# Side-chain swaps at the interface of a nanobody with Cas2

The starting design was a 125-residue nanobody (VHH) modelled with all three CDR loops against the CRISPR-associated endoribonuclease Cas2 from Candidatus Saccharibacteria. All structures and binding outcomes described here were computed, and none was measured.

Target sequence: MRMIIFFDLPMTNANERKTYATFRKRLTQEGFVMMQQSVYTKLVLNSTNEKSTHDRIKKIIPENGIVQLLTVTENQFASMEYLAGKYDELSIQNTDRTVIL

Starting nanobody, numbered sequentially: QVQLQESGGGLVQAGGSLRLSCTTSGFISNIFAMSWFRQAPGEEREFVGAIRTRSGRTDYADSVKGRFTISRDNAKNTFYLQMNSLKTEDTAVYYCAAVIDNPADVSMDYFDYYWGQGTQVTVSS

The predicted pose of the binder on its target:
């Protein structure tokens, strides 16, 4: 199974920017990796691992903004069609080294 | 490599309007936000506003909220700062920036910024 998180958090002041960074850091500590800006994914082995990850993510949701979670099968995730660009090729070529994952 | 070009700066009377443009060159498919900052002489750079590339969400500093508007034209790879009801306190060098979230960064220094050269805005009384 693959968990996918989409988020759009406010960042108008230093506290909101810190909240964003704390949330993103907690996602990476949970084993999430960036698929594209503000979109993170994690491979989970079974429904128990998904449930426990889900419960931990719920505890860290900021009060303001939008956070969405979608869980898909590995076959569904592997079927993802790149209609424009390809993440590794485009992102690596696009910027100074700081965009490249 | 991302390159940013600001334009539209100049001299304007208080109460007037100006529209700044920021045109991006090179390939930019994975940027978190495009933003505007300003710096008055002897001061630090101050956040003015930003637009999120995925969602289009806009955020503004309290000092400019209701007077300044950010928009974009994806077909031209350009984003704009419309400045209305200008005050002498808005006098500064205005910078556009491409903002990148670096997920490999383990510090609380969360964003990398790629800056333009800046454009001067002078508001006279």
């Amino acid at each position: 199974m693959r968990m996918i998180i989409f988020f759009d958090l406010p960042m108008t002041n230093a506290n909101e920017r810190k909240t964003y960074a704390t949330f993103r850091k907690r996602l990476t500590q949970e084993g999430f990796v960036m698929m594209q800006q503000s979109v993170y994914t994690k491979l989970v082995l079974n429904s128990t691992n998904e449930k426990s990850t889900h419960d931990r993510i719920k505890k860290i949701i900021p009060e303001n903004g939008i956070v969405q979670l979608l869980t898909v099968t590995e076959n569904q995730f592997a079927s993802m069609e790149y209609l424009a660009g390809k993440y590794d090729e485009l992102s690596i070529q696009n910027t100074d080294r700081t965009v490249i994952l | 490599q991302v390159q940013l070009q600001e334009s539209g700066g100049g001299l304007v009377q208080a109460g007037g309007s100006l529209r700044l443009s920021c045109t991006t060159s090179g390939f930019i498919s994975n940027i978190f936000a495009m933003s505007w900052f300003r710096q008055a002489p002897g001061e630090e750079r101050e956040f003015v506003g930003a637009i999120r590339t995925r969602s289009g969400r806009t955020d503004y500093a309290d000092s400019v909220k209701g007077r300044f508007t950010i928009s974009r034209d994806n077909a031209k790879n350009t984003f704009y700062l419309q400045m209305n009801s200008l005050k002498t306190e808005d006098t500064a060098v205005y910078y556009c920036a491409a903002v990148i979230d670096n997920p490999a960064d383990v510090s609380m220094d969360y964003f990398d910024y790629y800056w333009g050269q800046g454009t001067q805005v002078t508001v006279s009384s």

In CDR1, N30 hydrogen-bonded to the backbone of target Q37, and F32 lay against target M11, Y20 and Q37. CDR2 gathered around target D8, which formed a salt bridge with binder R52 and a hydrogen bond with binder S55. In CDR3, D101 paired with target R24, while Y110 and F111 rested on the same target helix. Each step modified the best design so far, called the template.

## The helical face and the D8 patch

Step 1 swapped F to M at position 32, R to I at 54, I to V at 100 and Y to G at 110; the binder was now predicted to bind less readily. The old residues had contacted, respectively, the target's M11, Y20 and Q37 surface, its F7 backbone, its V99 and its A21. The variant could not be placed reliably, so no single swap could be blamed, and the template stood.

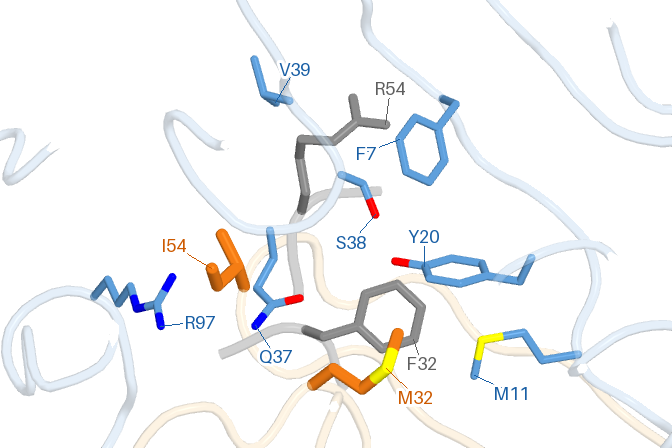
F to M at position 32 and R to I at 54 near target F7, M11, Y20 and Q37, with old side chains gray, new ones orange and target residues blue. Dashes in these pictures mark polar contacts in a single prediction; some don't hold up in repeat predictions, and the text doesn't count them.

In step 2, Y to M at position 110 yielded a binder expected to grip more firmly than the template. Tyrosine had leaned on target A21 alone, whereas methionine also reached Y20 and R24. A flexible, nonpolar chain probably followed the helix surface better than a rigid ring. This variant became the template.

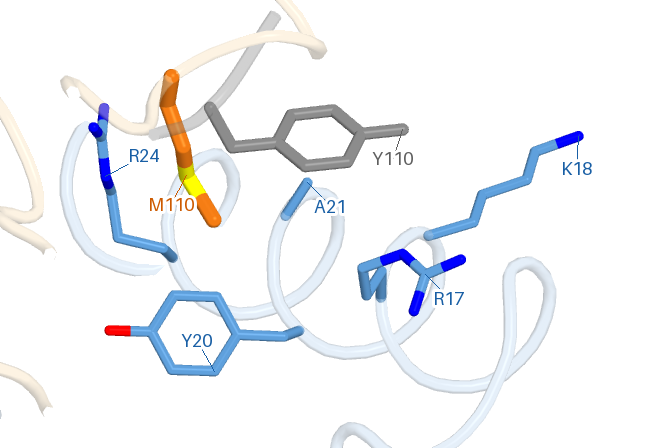
Y to M at position 110 beside target Y20, A21 and R24.

Judged against that template, S to R at position 55 in step 3 conferred essentially no change in predicted binding. Arginine still touched target D8 but exchanged serine's hydrogen bond there for one to Q68. Binder R54 meanwhile gave up its bond to the target F7 backbone and settled against F6. The trades apparently cancelled, and the swap was not kept.

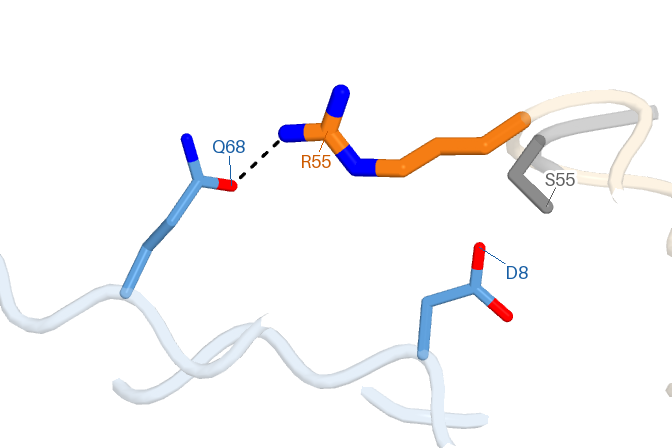
S to R at position 55 with target D8 and Q68.

## The surface around target M11 and Q37

Step 4 combined I to T at position 31, F to M at 32, A to Q at 33 and D to V at 105, which, per the model, probably boosted affinity. Binder M32 stayed against target M11 and Y20, though the backbone bond to Q37 was gone. Binder T31 grazed target Q37, binder Q33 came just within reach of target M11, and position 105 kept its backbone bond to target R24. As the nanobody shifted, its R52 moved a hydrogen bond from the target L9 backbone to that of D8, and its N30 lost the bond to target Q37. The benefit may have come from this reseating as a whole. All four swaps were carried forward.

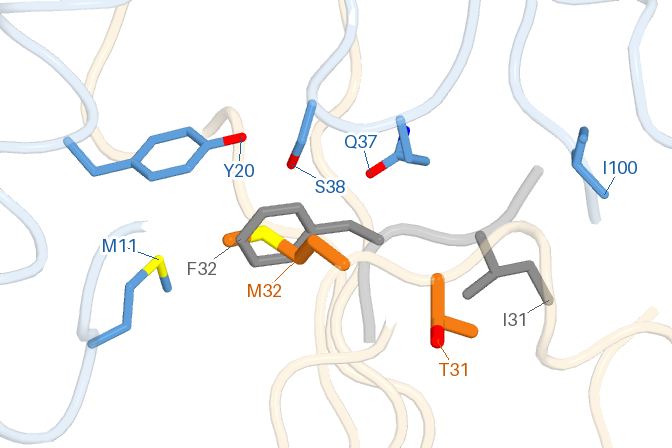
F to M at position 32 and I to T at 31 near target M11, Y20 and Q37.

With R to I at position 54 in step 5, the binder was predicted to bind less readily. Arginine had skimmed target F6, F7, S38 and V39, and isoleucine skimmed Q37 and S38. Such faint contacts explained little, although a long polar chain may suit this site better. Arginine stayed.

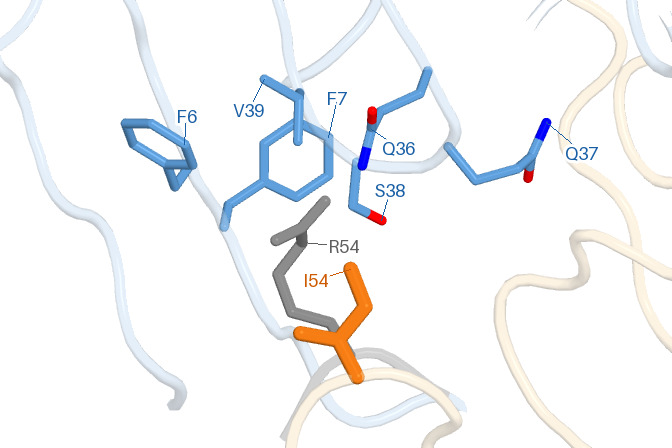
R to I at position 54 near target F6, F7, Q37, S38 and V39.

Step 6 swapped T to I at position 31, M to F at 32, Q to A at 33 and M to Y at 110, yielding a far weaker modelled grip. No dependable pose emerged, and the variant was dropped. These reversions removed both methionines that touched target Y20 and left binder V105 as the only difference from the start, suggesting that this valine was not sufficient for the earlier gain.

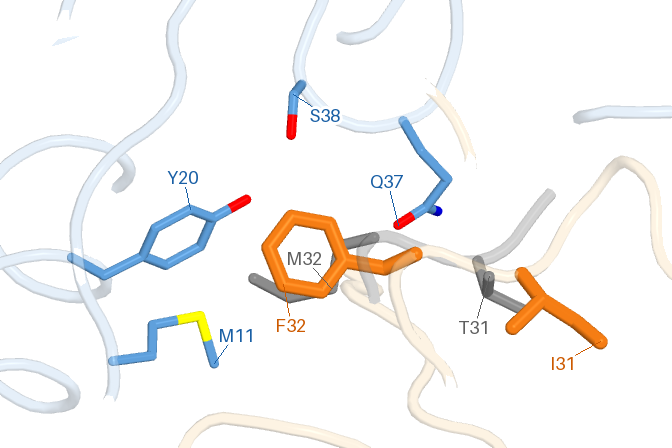
M to F at position 32 and T to I at 31 near target M11, Y20 and Q37.

## CDR3 and the basic side of the helix

Judged against the template, step 7 (N to R at position 30, M to Q at 32, D to M at 101 and N to W at 102) conferred greatly diminished predicted binding. Binder D101 had formed a salt bridge with target R24 and hydrogen bonds with Y20 and Y40, which methionine is ill equipped to replace. Glutamine at 32 also made a nonpolar contact polar. Either could have mattered, but the variant had no trustworthy pose to inspect and was discarded.

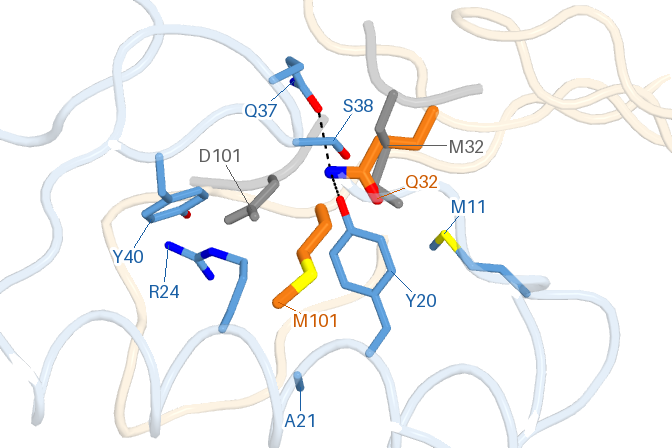
D to M at position 101 and M to Q at 32 with target M11, Y20, R24 and Y40.

Per the model, D to P at position 101 with P to L at 103, in step 8, probably lowered affinity sharply. The placement was again uncertain. The carboxylate facing target R24 was gone, as was the proline resting on target M34, and relocating a proline may also have distorted the loop. Neither swap was kept.

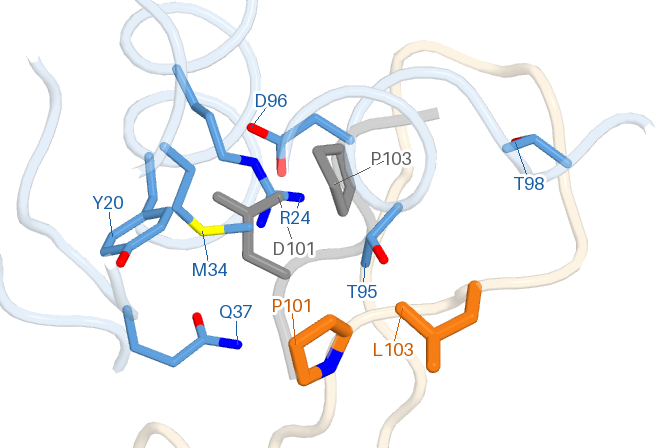
D to P at position 101 and P to L at 103 near target Y20, R24 and M34.

Step 9 swapped M to D at position 108, and the binder was expected to bind about as before. Methionine had lain along target R17 and K18, whereas aspartate formed salt bridges with K18 and K25 in a shifted pose. Surface ion pairs often barely repay the cost of shedding water, which may explain the tie. The template kept methionine.

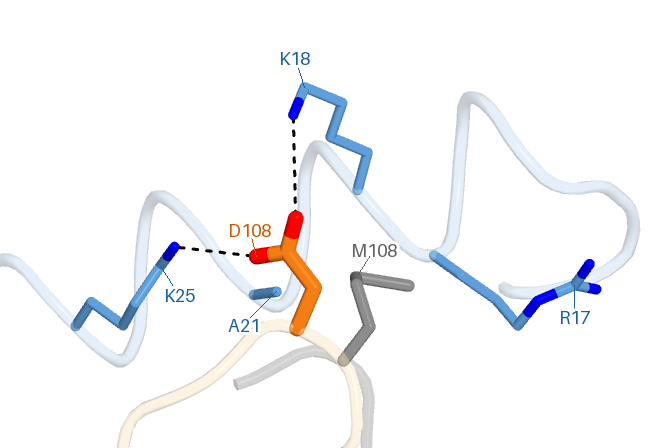
M to D at position 108 with target R17, K18 and K25.

In step 10, V to L at position 99 yielded a binder with a firmer computed grip. Valine had scarcely reached target M11, but the longer leucine fitted against both M11 and R17, plausibly filling a gap. The pose adjusted so that the binder's T31 backbone bonded to target Q37 and its Q33 bonded to the target M11 backbone. Although binder D101 lost its hold on target Y20 and M34, this variant became the template.

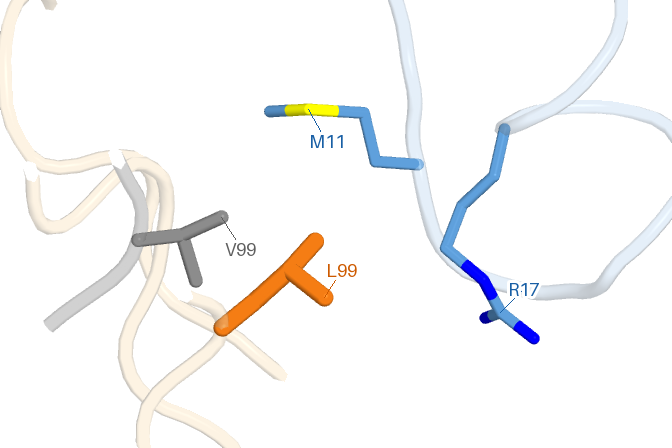
V to L at position 99 with target M11 and R17.

## CDR2, CDR1 and their neighbours

Relative to the new template, R to V at position 57 with D to W at 109, in step 11, conferred much poorer predicted binding. Tryptophan made fuller contact with target A21, but valine could not keep the salt bridge to target D8. In the altered pose, binder R52 also lost its bridge to D8, and binder Y113 its hydrogen bond to target R17. The lost charge pairing was a likely cause, though the swaps were not separated. Both were dropped.

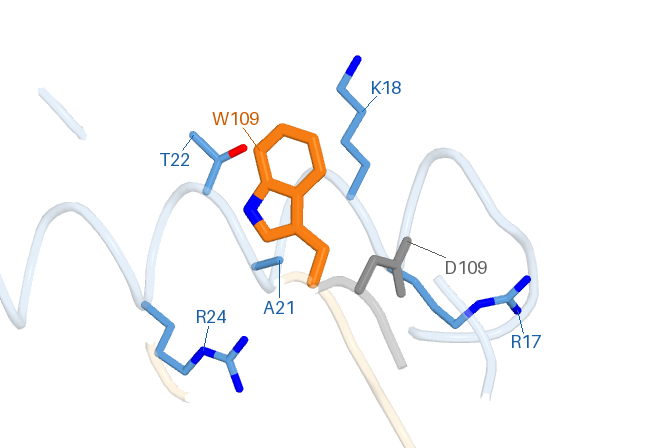
D to W at position 109 near target R17, A21 and R24.

According to the model, T to I at position 31 in step 12 probably reduced affinity. The backbone hydrogen bond to target Q37 gave way to a glancing contact. Because that bond came from the main chain, the bulkier isoleucine presumably acted by changing how the loop sat. Threonine was retained.

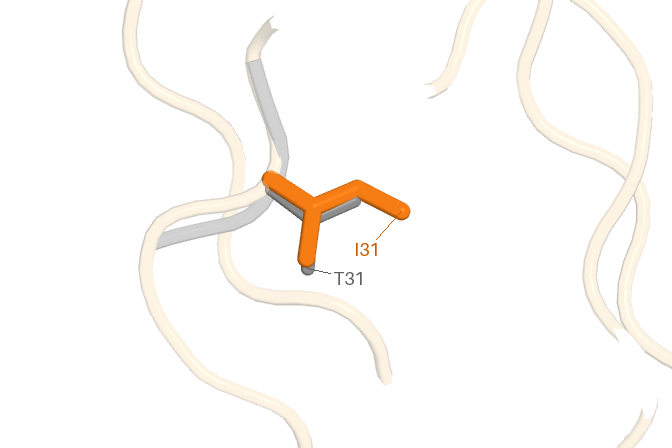
T to I at position 31, with no target residue near enough to be drawn.

Carrying N to Y at position 30 in step 13, the binder was predicted to bind far less readily. Asparagine had only brushed target Q37, and tyrosine brushed target Q37 and V99. These contacts did not account for so large a loss. The template was unchanged.

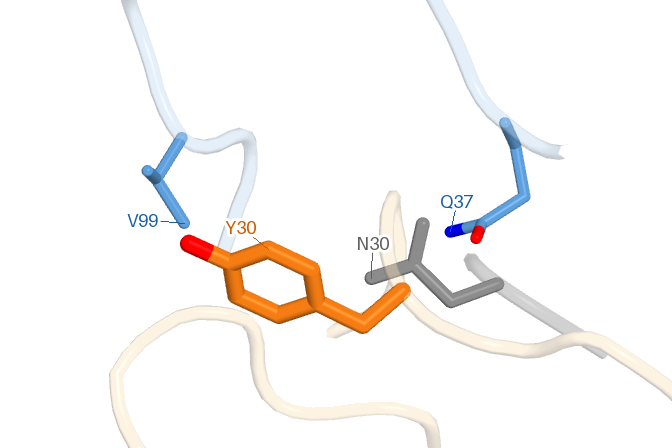
N to Y at position 30 near target Q37 and V99.

In step 14, R to G at position 52 yielded a binder expected to grip far less firmly. Arginine had stretched along target D8, L9 and P10 while pairing with the charge of D8, and glycine offered almost none of this. The nanobody moved, losing the hydrogen bonds from its T31 and Q33 and the contact of its L99 with target R17. R52 thus appeared to help position the other loops, and it was kept.

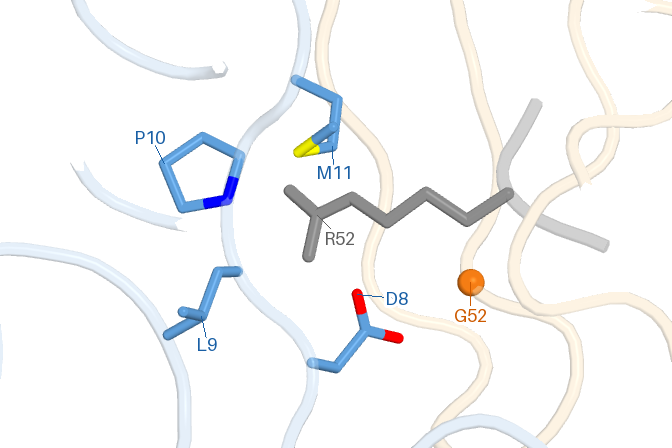
R to G at position 52 with target D8, L9, P10 and M11.

## The CDR3 tip near target R24

Judged against the template, V to L at position 106 with D to T at 112, in step 15, conferred improved predicted binding. Leucine reached target K25 and T28, where valine had made no lasting contact, and the backbones of binder N102 and V105 regained hydrogen bonds to target R24. Position 112 had no stable target contact before or after. The contacts pointed toward leucine, but an indirect effect of removing the charge at 112 could not be excluded. Both swaps entered the template.

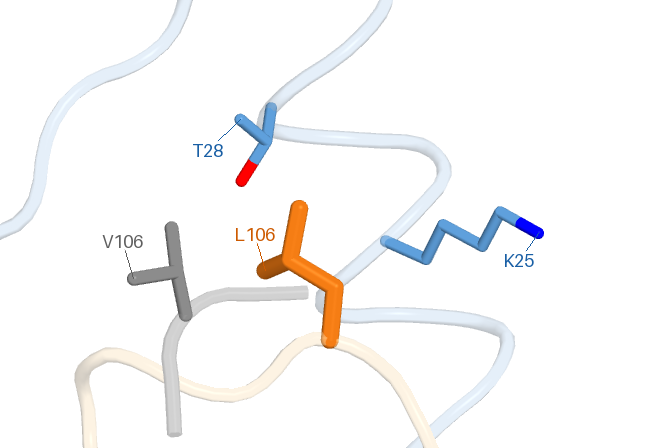
V to L at position 106 with target K25 and T28, the old binder laid onto the new pose.

Step 16 swapped M to I at binder position 34, R to I at 54, L to P at 106 and M to D at 108, which, per the model, probably lowered affinity. Position 34 remained off the interface, while 54 lost a hydrogen bond to the target Q37 backbone. Positions 106 and 108 disengaged from the helix, with aspartate forming none of the salt bridges seen in step 9. The pose shifted and the backbone bonds to target R24 disappeared. The damage seemed to be distributed, and the set was rejected.

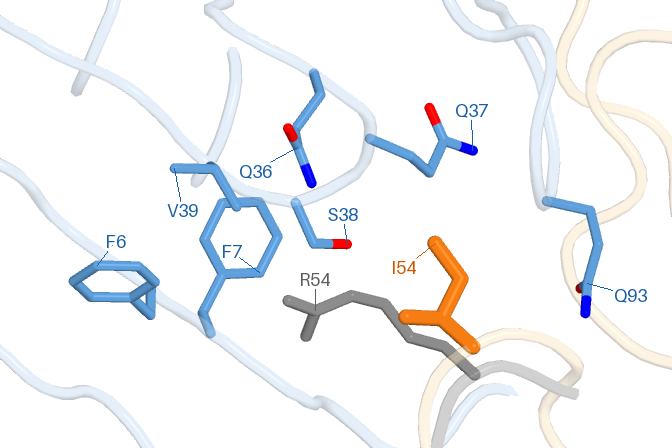
R to I at position 54 near target Q36, Q37 and S38.

Step 17 swapped D to Y at position 101, P to Q at 103, S to W at 107 and Y to S at 113; the binder was now expected to bind far less readily. Binder Y101 hydrogen-bonded to target R24 but could not form the salt bridge, and the nearby backbone bonds to R24 were lost. Binder Q103 hardly met target M34, where proline had nestled against M34 and L90, and serine at 113 forfeited the bond to target R17. New contact between tryptophan and target K18 evidently did not compensate, and the template stood.

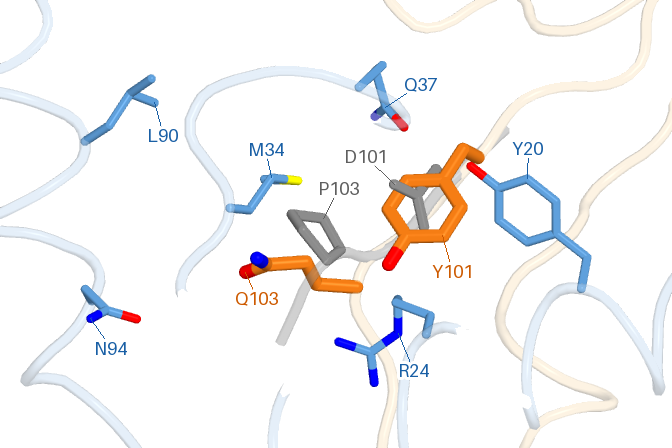
D to Y at position 101 and P to Q at 103 near target R24, M34 and L90.

## The interface as a whole

The best design was the template from step 15, predicted to bind far better than the start, with moderate confidence in its modelled interface. Its new residues were T31, M32, Q33, L99, V105, L106, M110 and T112.

Final nanobody: QVQLQESGGGLVQAGGSLRLSCTTSGFISNTMQMSWFRQAPGEEREFVGAIRTRSGRTDYADSVKGRFTISRDNAKNTFYLQMNSLKTEDTAVYYCAALIDNPAVLSMDMFTYYWGQGTQVTVSS

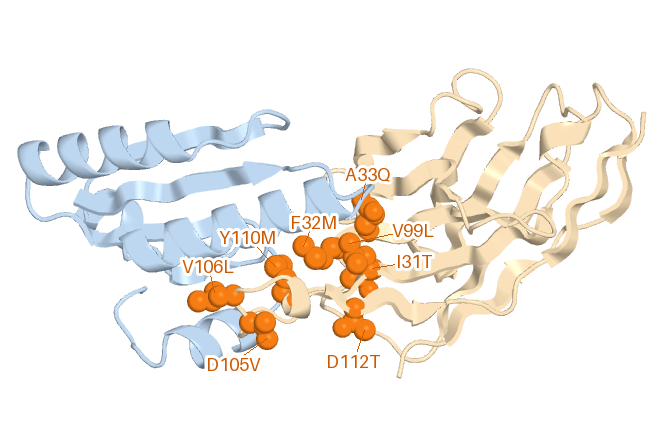
The whole final complex, with the target pale blue, the binder pale orange and side chains that differ from the start as orange spheres.

The predictions favored a binder with complementary charges at two sites: arginine at 52, probably supported by arginine at 57, facing target D8, and aspartate at 101 facing target R24. The evidence for 52 came from a single swap, whereas 57 and 101 were changed only alongside other positions.

Around these sites, the predictions favored flexible nonpolar side chains long enough to reach target M11 and the helix. Leucine at 99 and methionine at 110 each helped alone, while methionine at 32 and leucine at 106 arrived in favorable combinations. Threonine at 31 and arginine at 54 were each preferred to isoleucine. The predictions argued against tyrosine at 30, removal of the side chain at 52, and combinations that disturbed binder positions 101 to 103. New polar contacts at 55 or 108 that merely replaced existing contacts brought no expected gain.